Nanobody mutations against a helix-turn-helix domain protein from Planctomycetia

Target sequence: MTPTRPRRPILADPASTRPAIPPEAPHGIEPMLSIADLARVLAVSRRLIERERAAGRLPRPDLQMGRCPRWRAETIRRWIETGGRA

Starting nanobody, numbered sequentially along the chain: QVQLQQSGGGLVQAGGSLRLSCAASGRTSSINTIGWFRQAPGKEREFVGGIYILIDSPTYADSVRGRFTISRDDAKATVYLQMNSLKPEDTAVYYCATRLAGGYRWRPENMDIWGQGTQVTVSS

Backbone model:
């Protein structure tokens, strides 16, 4: 039910405190990031995220729920590691 | 409201290692990123590396990738910059910084709160 709403500890050690966003695991249900979650994770405004998406500079969503795109955290991590721009 | 306190700099021979610390205090729950920047004499402040805390995802400037590593100790609210294989060109004042919201890129003008800076000098 619920551990999907992470409390954000600042500087959490992913191994020792359970991350603010649940770690991914190849187990059936994976946490998904909304546009608002991306803004929070990247520490930028939601408007910036929407502008970057419209310009094609964000990774493709892993899931599209109607008008609500969703990304796996792993997709965002890989994008960051390869030089994403947020 | 949020303060960043740095430590760990100094003088080291080329090829050596240093670890810089950036300890956060105050309303630390508002910190979602920590970036490291450096400024060599006569040059502009430049990005070195940063971390997106909520997804534990570091990123690095090309000039340091593979030599520098960002890590953290949440019990101490501290982010570290481990610097290995240091070169004289790494000589600079190093700063940690965070942005609270807003800026598009890892650029000095997008950072809202800065640590006080620490000198790293790499002798040949």
């Amino acid at each position: 039910m619920t551990p999907t709403r992470p409390r954000r500890p600042i500087l959490a050690d992913p191994a020792s405190t359970r991350p603010a966003i649940p770690p991914e695991a190849p187990h059936g249900i994976e946490p998904m990031l909304s546009i608002a979650d991306l803004a929070r994770v990247l520490a930028v405004s939601r408007r910036l995220i929407e502008r970057e998406r419209a310009a094609g500079r964000l990774p493709r969503p892993d899931l599209q729920m109607g008008r609500c795109p969703r990304w796996r955290a792993e997709t965002i991590r890989r994008w960051i590691e390869t030089g994403g721009r947020a | 409201q949020v303060q960043l306190q740095q430590s760990g700099g100094g003088l080291v021979q080329a090829g050596g290692s240093l670890r810089l610390s950036c300890a956060a205090s105050g309303r630390t729950s508002s910190i979602n990123t920590i970036g490291w920047f450096r400024q060599a004499p006569g040059k502009e402040r430049e990005f070195v590396g940063g971390i997106y805390i909520l997804i534990d995802s570091p990123t690095y400037a090309d000039s340091v990738r593979g030599r520098f590593t960002i890590s953290r100790d949440d019990a101490k609210a501290t982010v570290y910059l481990q610097m290995n294989s240091l070169k004289p060109e790494d000589t600079a004042v190093y700063y940690c910084a965070t942005r609270l919201a807003g800026g598009y890129r890892w650029r000095p003008e997008n950072m809202d709160i800065w640590g006080q800076g620490t000198q790293v000098t790499v002798s040949s």

All structures and changes in binding described here come from computation, not measurement.

1. What do Ile31→Val/Ile55→Leu/Arg99→His/Tyr104→Arg do to the starting nanobody? Ile31 has no steady contact, while Ile55 in CDR2 packs against target Val41, Ile76, Arg77 and Ile80. In CDR3, Arg99 hydrogen-bonds to the target backbone at Leu42 and Ala43, and Tyr104 meets target Leu48 and Glu52. Predicted affinity falls sharply, and no reliable pose emerges. Three contact residues change together, so none can be singled out. The starting design remains the current lead.

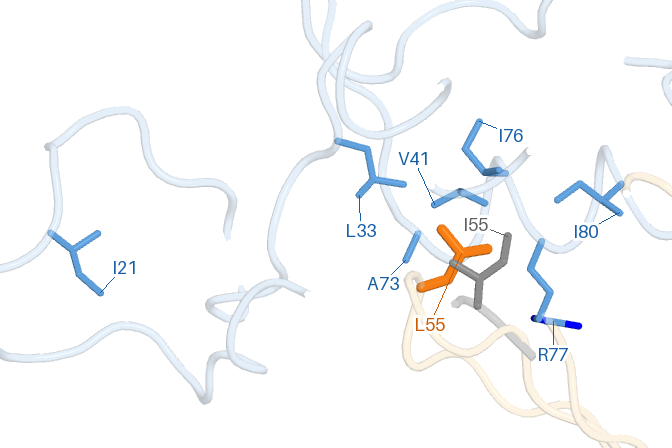
Ile55→Leu near target Val41, Ile76, Arg77 and Ile80, with the old side chain gray, the new one orange and target residues blue. Here and below, any dashes link polar atoms that lie close in one sampled model; the discussion ignores those that don't recur across predictions.

2. How does Ser30→Tyr/Ile55→Leu/Gly103→Val/Tyr104→Arg fare? Ser30 has no lasting partner, Gly103 grazes target Val44 and Leu48, and Ile55 and Tyr104 sit as before. This candidate comes out far behind in the prediction, with its placement uncertain. Suspicion falls on the two repeated mutations: leucine branches differently from isoleucine, and arginine puts a charge beside target Leu48.

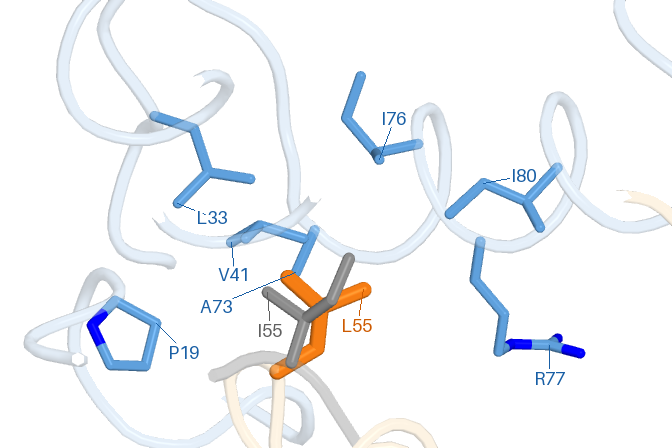
Ile55→Leu among target Val41, Ile76, Arg77 and Ile80.

3. What follows from Leu54→Phe/Asp56→Ile/Thr59→Asn/Gly102→Asn? Leu54 rests on target Arg40 and Val41, Asp56 on Pro14, and Thr59 on Ile80, whose backbone it also hydrogen-bonds. Gly102 skims target residues 43–45 and Leu48. The modelled interface deteriorates badly and yields no dependable structure. A side chain at 102 may crowd the close approach that glycine allows.

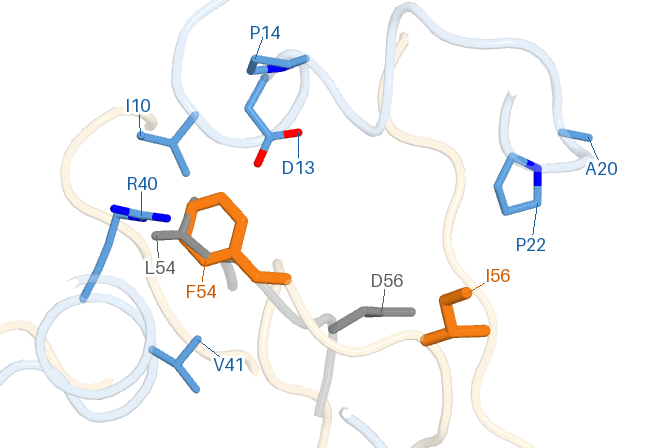
Leu54→Phe/Asp56→Ile with target Pro14, Arg40 and Val41.

4. Where does Ile31→Val/Tyr52→Arg/Thr59→Ile/Tyr104→Glu lead? Ile31 is free of steady contacts, Tyr52 lies on target Leu42 and Ile80, Thr59 bonds to Ile80, and Tyr104 bonds to Glu52. The predicted effect is strongly negative, leaving the pose unresolved. Plausibly, Arg52 suits its hydrophobic neighbors poorly and Glu104 repels target Glu52.

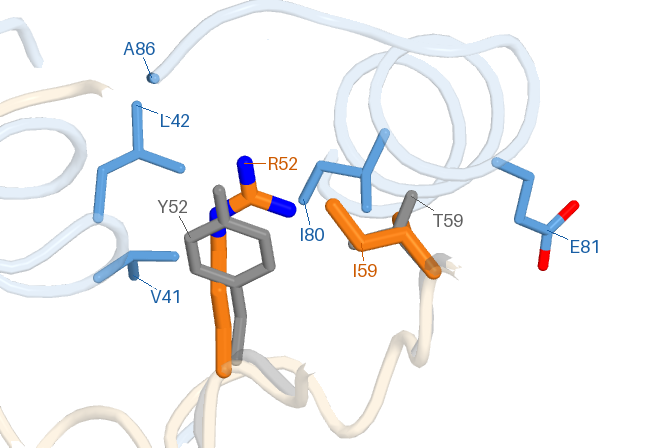
Tyr52→Arg/Thr59→Ile overlaid on the lead's pose, near target Leu42, Ile80 and Glu81.

5. What about Thr28→Asp/Ser57→Gly/Leu100→Ile/Tyr104→His? Thr28 has no regular partner, Ser57 touches target Ile80, Leu100 brushes Ala43, and Tyr104 covers Leu48 and Glu52. The set is expected to hurt greatly, and its docking is unclear. Smaller residues at 57 and 104 may give up useful packing.

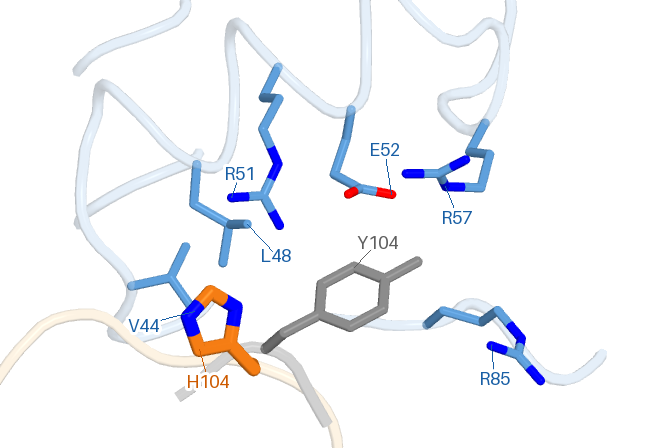
Tyr104→His overlaid on the lead's pose, near target Val44, Leu48 and Glu52.

6. How does the interface respond to Ser30→Arg/Tyr52→Glu/Leu54→Ile/Ser57→Ile? Ser30 holds nothing steadily, whereas Tyr52 packs on target Leu42 and Ile80, Leu54 on Arg40 and Val41, and Ser57 on Ile80. Predicted affinity falls steeply, with no trustworthy complex. Both charges have now been tried at 52, and either would probably be costly to bury against hydrophobic side chains.

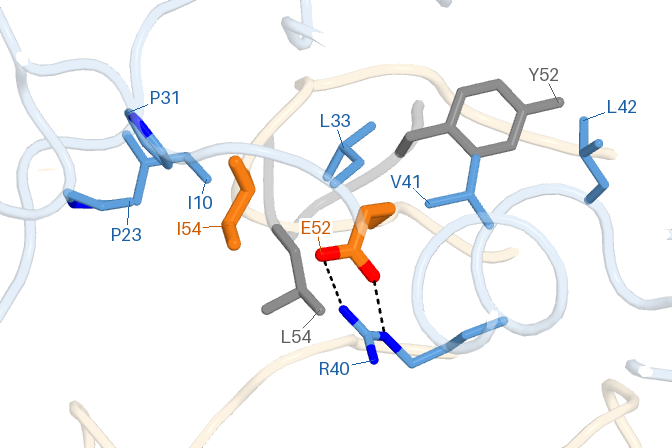
Leu54→Ile/Tyr52→Glu with target Arg40, Val41 and Leu42.

7. What comes of Thr33→Val/Leu54→Phe/Ser57→His/Tyr104→Trp? Thr33 in CDR1 only skims target residues 41–43. Leu54 touches target Arg40 and Val41, Ser57 touches Ile80, and Tyr104 meets Leu48 and Glu52. The modelled interface improves greatly, and this becomes the current lead. Trp104 gives up the bond to target Glu52 but packs against Leu42, Val44, Leu48, Ile49, Trp79 and Arg85, and hydrogen-bonds to the Arg85 backbone. His57 spans target Arg77, Ile80 and Glu81, bonding to the last, while the nanobody's framework Arg65 gains a salt bridge to that same glutamate. Val33 settles on target Ala43, and Phe54 keeps Arg40. Broader hydrophobic burial and the new polar links likely contribute, though no mutation is tested alone.

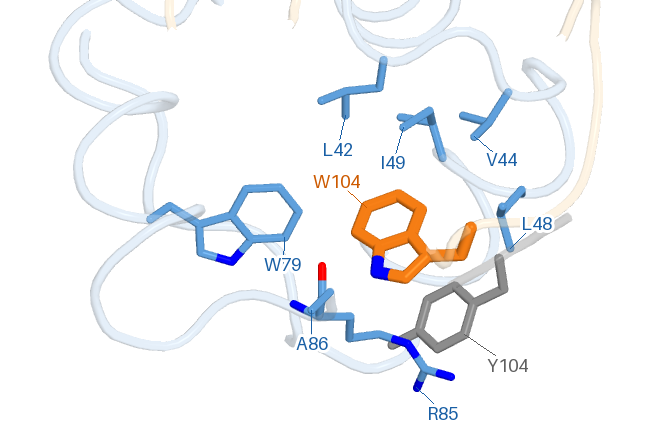
Tyr104→Trp among target Leu42, Val44, Leu48, Ile49, Trp79 and Arg85.

8. What happens with Arg27→Asn/Tyr52→Val/Thr59→Ile/Arg99→Lys? Arg27 lacks a steady contact, Tyr52 covers target Leu42 and Ile80, Thr59 now bonds to Glu81, and Arg99 bonds to the backbone of Leu42 and Ala43. The candidate lands far behind in the prediction, without a settled pose, and the lead stands. Valine may be too short to replace the ring at 52, and isoleucine lacks the hydroxyl of Thr59.

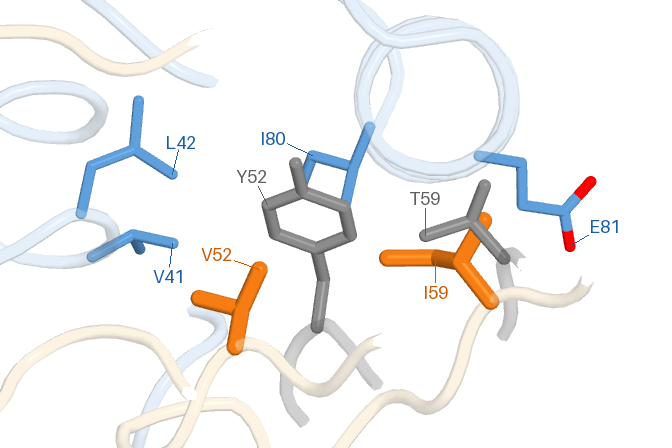
Tyr52→Val/Thr59→Ile beside target Leu42, Ile80 and Glu81.

9. What is the effect of Ile31→Val/Ile34→Val/Arg99→Lys/Ala101→Arg? Neither isoleucine touches the target steadily, Arg99 bonds to the backbone of target Leu42 and Ala43, and Ala101 just reaches Ala43. Predicted affinity rises, and the candidate takes over as the current lead. Lys99 preserves the backbone bonds, Arg101 packs on target Val44 and Ser45, and Val31 reaches Leu11, while Val34 has no steady partner. The added packing may explain the gain. Lys99 is evidently tolerated here, which points to the other mutations in candidate 8.

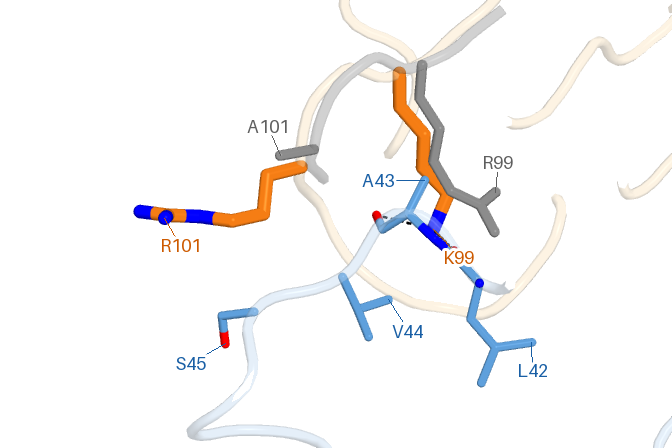
Arg99→Lys/Ala101→Arg along target Leu42, Ala43, Val44 and Ser45.

10. How does Ile53→Leu/Phe54→Leu/His57→Asp/Trp104→Tyr compare? In this lead, Ile53 touches target Ile10 and Leu11, and Phe54 touches Arg7, Arg8, Leu33 and Val41. His57 bonds to target Glu81, while Trp104 packs only on Leu48. The predicted effect is negative, so the lead is unchanged. Leu53 keeps the same partners, Leu54 returns to target Arg40 and Val41, and Tyr104 meets Leu48 and Glu52. Asp57 retains target Arg77 but loses the hydrogen bond and brings a like charge close to Glu81, a likely source of the loss.

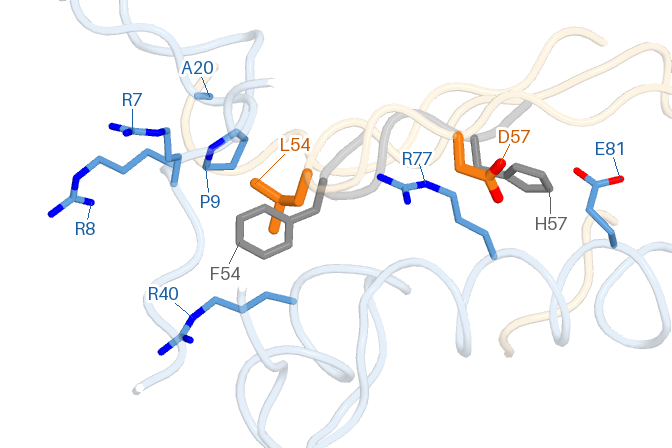
Phe54→Leu/His57→Asp with target Arg7, Arg8, Arg40, Arg77 and Glu81.

11. What does Ser29→Met/Asn32→Gln/Ile55→Glu/Leu100→Val bring? Ser29 brushes target Pro9 and Arg40, Asn32 bonds to Arg40, and Leu100 grazes Ala43. Ile55 packs on target Val41 and Arg77, bonding to the latter through its own backbone. The modelled interface deteriorates severely, and no clear arrangement is found. Despite the nearby arginine, the site around 55 is largely hydrophobic and probably suits glutamate poorly.

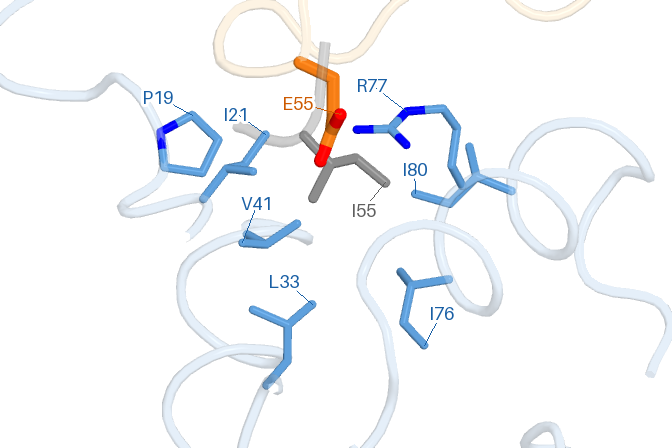
Ile55→Glu among target Val41, Ile76, Arg77 and Ile80.

12. How about Thr28→Asn/Tyr52→Gln/Ile55→Thr/Gly102→Pro? Thr28 now bonds to the backbone of target Ala12, Tyr52 packs on Leu42 and Ile80, and Ile55 on Val41 and Arg77. Gly102 shares a backbone hydrogen bond with target Ala43. These mutations are expected to hurt substantially, and the pose is indeterminate. Two hydrophobic contacts turn more polar, and proline constrains the loop and has no backbone NH to donate; any of these could matter.

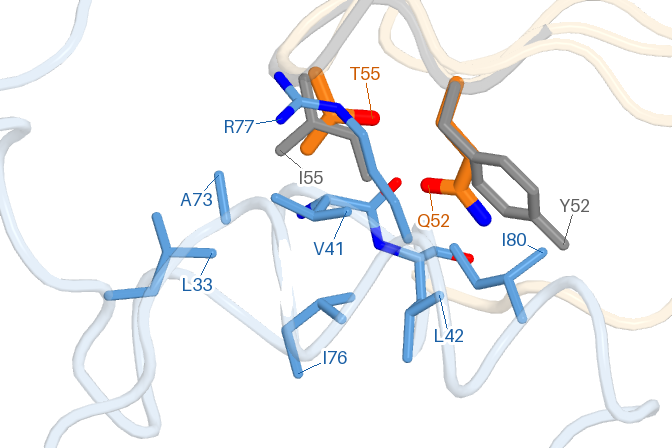
Ile55→Thr/Tyr52→Gln overlaid on the lead's pose, near target Val41, Leu42, Arg77 and Ile80.

13. What results from Asn32→Phe/Tyr52→Trp/Lys99→Phe/Trp104→Thr? Asn32 bonds to target Arg40 and Lys99 to the backbone of Leu42 and Ala43, while Tyr52 lies on Leu42 and Ile80, and Trp104 on Leu48. Predicted affinity falls a long way, with no credible docking. Phenylalanine cannot make the side-chain hydrogen bonds of 32 or 99, and threonine offers much less surface at 104, so the larger ring at 52 cannot be judged separately.

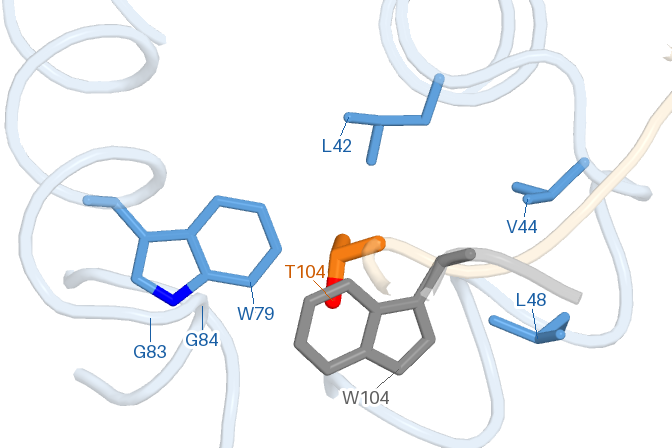
Trp104→Thr overlaid on the lead's pose, near target Leu42, Val44, Leu48 and Trp79.

14. Where does His57→Tyr/Arg101→Gln/Trp104→Tyr/Trp106→Leu stand? His57 spans target Arg77, Ile80 and Glu81, Arg101 lies along Val44 and Ser45, and Trp104 touches Leu48. Trp106 has no steady partner. The candidate comes out well behind in the prediction and cannot be placed reliably. Keeping rings at 57 and 104 is not enough here, perhaps because their size and hydrogen-bond geometry matter.

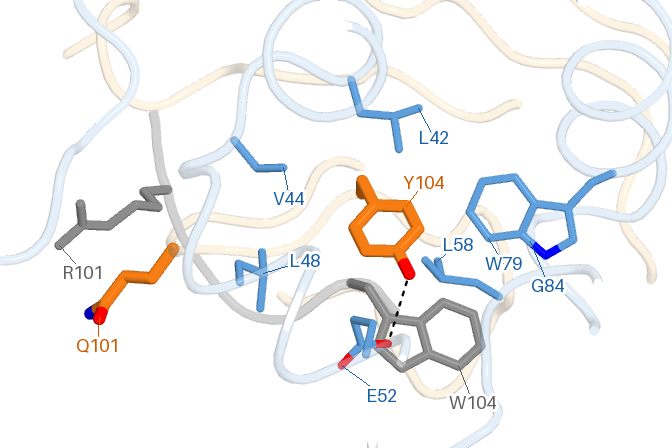
Trp104→Tyr/Arg101→Gln near target Leu42, Val44, Leu48 and Trp79.

15. What do Ile53→Pro/Phe54→Trp/Lys99→Ile/Gly103→Ser do? Ile53 contacts target Ile10 and Leu11, Phe54 contacts Arg7, Arg8, Leu33 and Val41, Lys99 bonds to the backbone at Leu42 and Ala43, and Gly103 skims Val44. The predicted effect is heavily negative, and the binding mode is left in doubt. Ile99 has no side-chain hydrogen-bond donor, and Pro53 may distort CDR2.

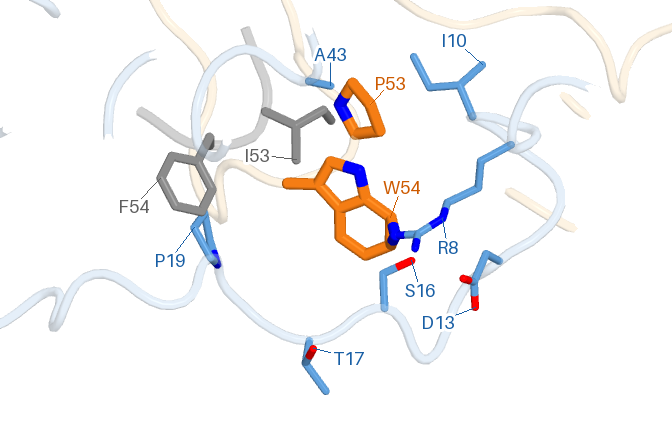
Phe54→Trp/Ile53→Pro with target Arg8, Ile10 and Asp13.

16. How does Thr28→Asn/Asn32→Lys/Phe54→Leu/Trp106→Leu turn out? Thr28 bonds to the backbone of target Ala12, Asn32 bonds to Arg40, Phe54 packs on Arg7, Arg8, Leu33 and Val41, and Trp106 has no lasting contact. The set is expected to help, giving a new current lead. The pose shifts: Leu54 sits on target Arg40 and Val41, and Val33 gains Leu42. Lys32 only grazes target Arg40 and Val41, Asn28 and Leu106 have no steady partners, and framework Asp74 loses a backbone bond to target Ala12. The mutated residues' own contacts do not explain the gain. Better seating elsewhere might, since Trp104 now packs broadly again.

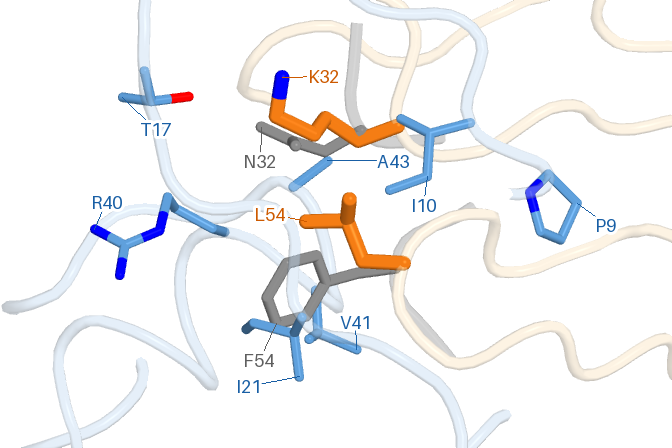
Phe54→Leu/Asn32→Lys near target Arg40, Val41 and Ala43.

17. What follows from Asn28→Thr/Ile53→Gly/His57→Val/Trp104→Tyr? Asn28 has no stable partner, Ile53 touches target Leu11, and His57 bonds to Glu81. Trp104 nestles among target Leu42, Val44, Leu48, Ile49, Glu52, Leu58 and Trp79. The modelled interface deteriorates markedly, with no convincing pose, and the lead holds. Three contact side chains shrink, probably sacrificing packing along with the histidine's hydrogen bond.

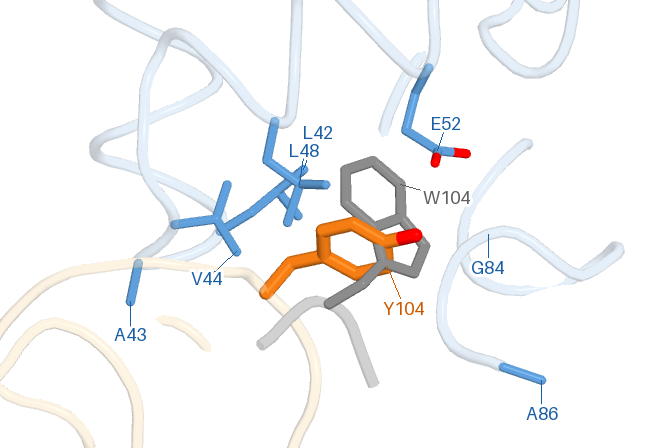
Trp104→Tyr overlaid on the lead's pose, near target Leu42, Val44, Leu48 and Glu52.

18. What about Asn28→Asp/Val31→Phe/Asp56→Tyr/Gly103→Leu? The first three positions have no steady contact in this lead, and Gly103 brushes target Val44 and Leu48. Predicted affinity falls drastically, and the orientation is uncertain. Lost contacts offer little explanation. Added bulk may crowd the interface, or replacing the glycine may bend CDR3 beside Trp104.

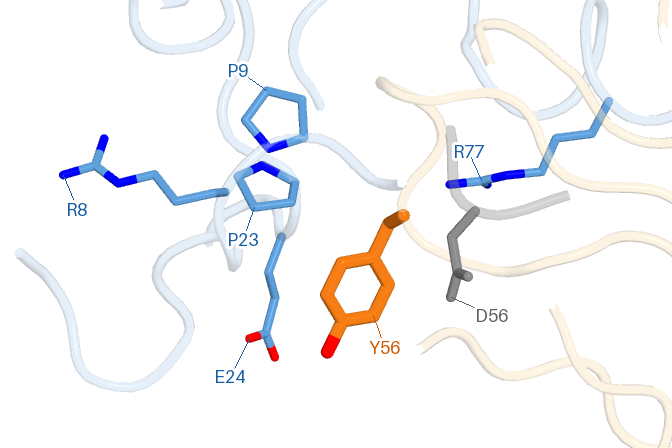
Asp56→Tyr with target Arg8, Pro9, Pro23, Glu24 and Arg77.

19. What is the effect of Asn28→Thr/His57→Ser/Lys99→Arg/Trp104→Tyr, each restoring a starting residue? Asn28 has no steady partner, His57 bonds to target Glu81, Lys99 bonds to the backbone at Leu42 and Ala43, and Trp104 sits in its hydrophobic patch. The candidate finishes far behind in the prediction and is not kept. Thr28 gains target Ile10 and Arg99 keeps the backbone bonds, but Tyr104 only grazes Val44, Leu48 and Ala86. Ser57 and Thr59 make no bond to target Glu81, and Val33 loses Leu42 and Ala43. This suggests that Trp104 and His57 help seat the whole interface, though their shares cannot be separated.

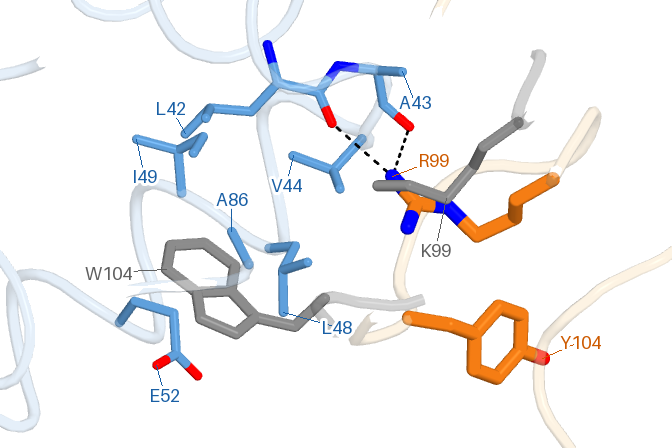
Trp104→Tyr/Lys99→Arg near target Leu42, Ala43, Val44 and Leu48.

Candidate 16 is the best design overall, far ahead of the start in the prediction and with a confidently modelled interface. It carries Thr28→Asn/Ile31→Val/Asn32→Lys/Thr33→Val/Ile34→Val/Ser57→His/Arg99→Lys/Ala101→Arg/Tyr104→Trp/Trp106→Leu, with position 54 back at leucine.

Final sequence: QVQLQQSGGGLVQAGGSLRLSCAASGRNSSVKVVGWFRQAPGKEREFVGGIYILIDHPTYADSVRGRFTISRDDAKATVYLQMNSLKPEDTAVYYCATKLRGGWRLRPENMDIWGQGTQVTVSS

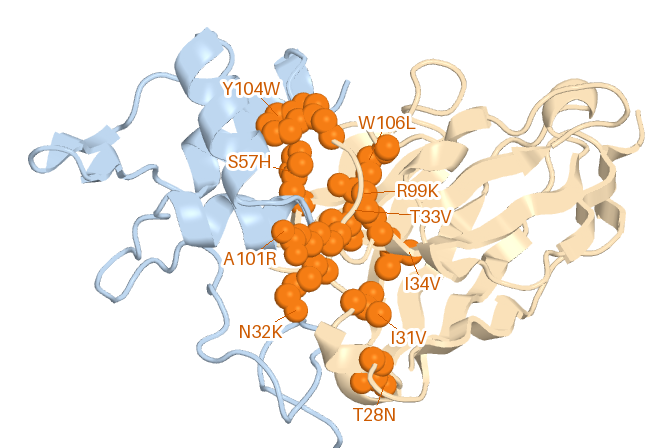
The whole final complex, with the target pale blue, the nanobody pale orange and side chains that differ from the start as orange spheres.

What does this target want from a binder? The predictions favor tryptophan at nanobody position 104, against the hydrophobic patch around target Leu42, Val44, Leu48, Ile49, Leu58 and Trp79. They also favor hydrophobic packing from Val33, Tyr52, Ile53, Leu54 and Ile55 across target Leu11, residues 40–43, Arg77 and Ile80. The preferred polar links are His57, Thr59 and Arg65 to target Glu81, a long donor such as lysine or arginine at 99 to the target backbone at Leu42 and Ala43, and the backbone of Gly102 to target Ala43.

The predictions disfavor smaller residues at 104, a negative charge at 57, charges at 52 or 55, and hydrophobic residues at 99. Every candidate that replaces Tyr52, Ile55, Thr59, Gly102 or Gly103 also comes out far behind. Because mutations always come in groups, these are inferred preferences rather than isolated effects.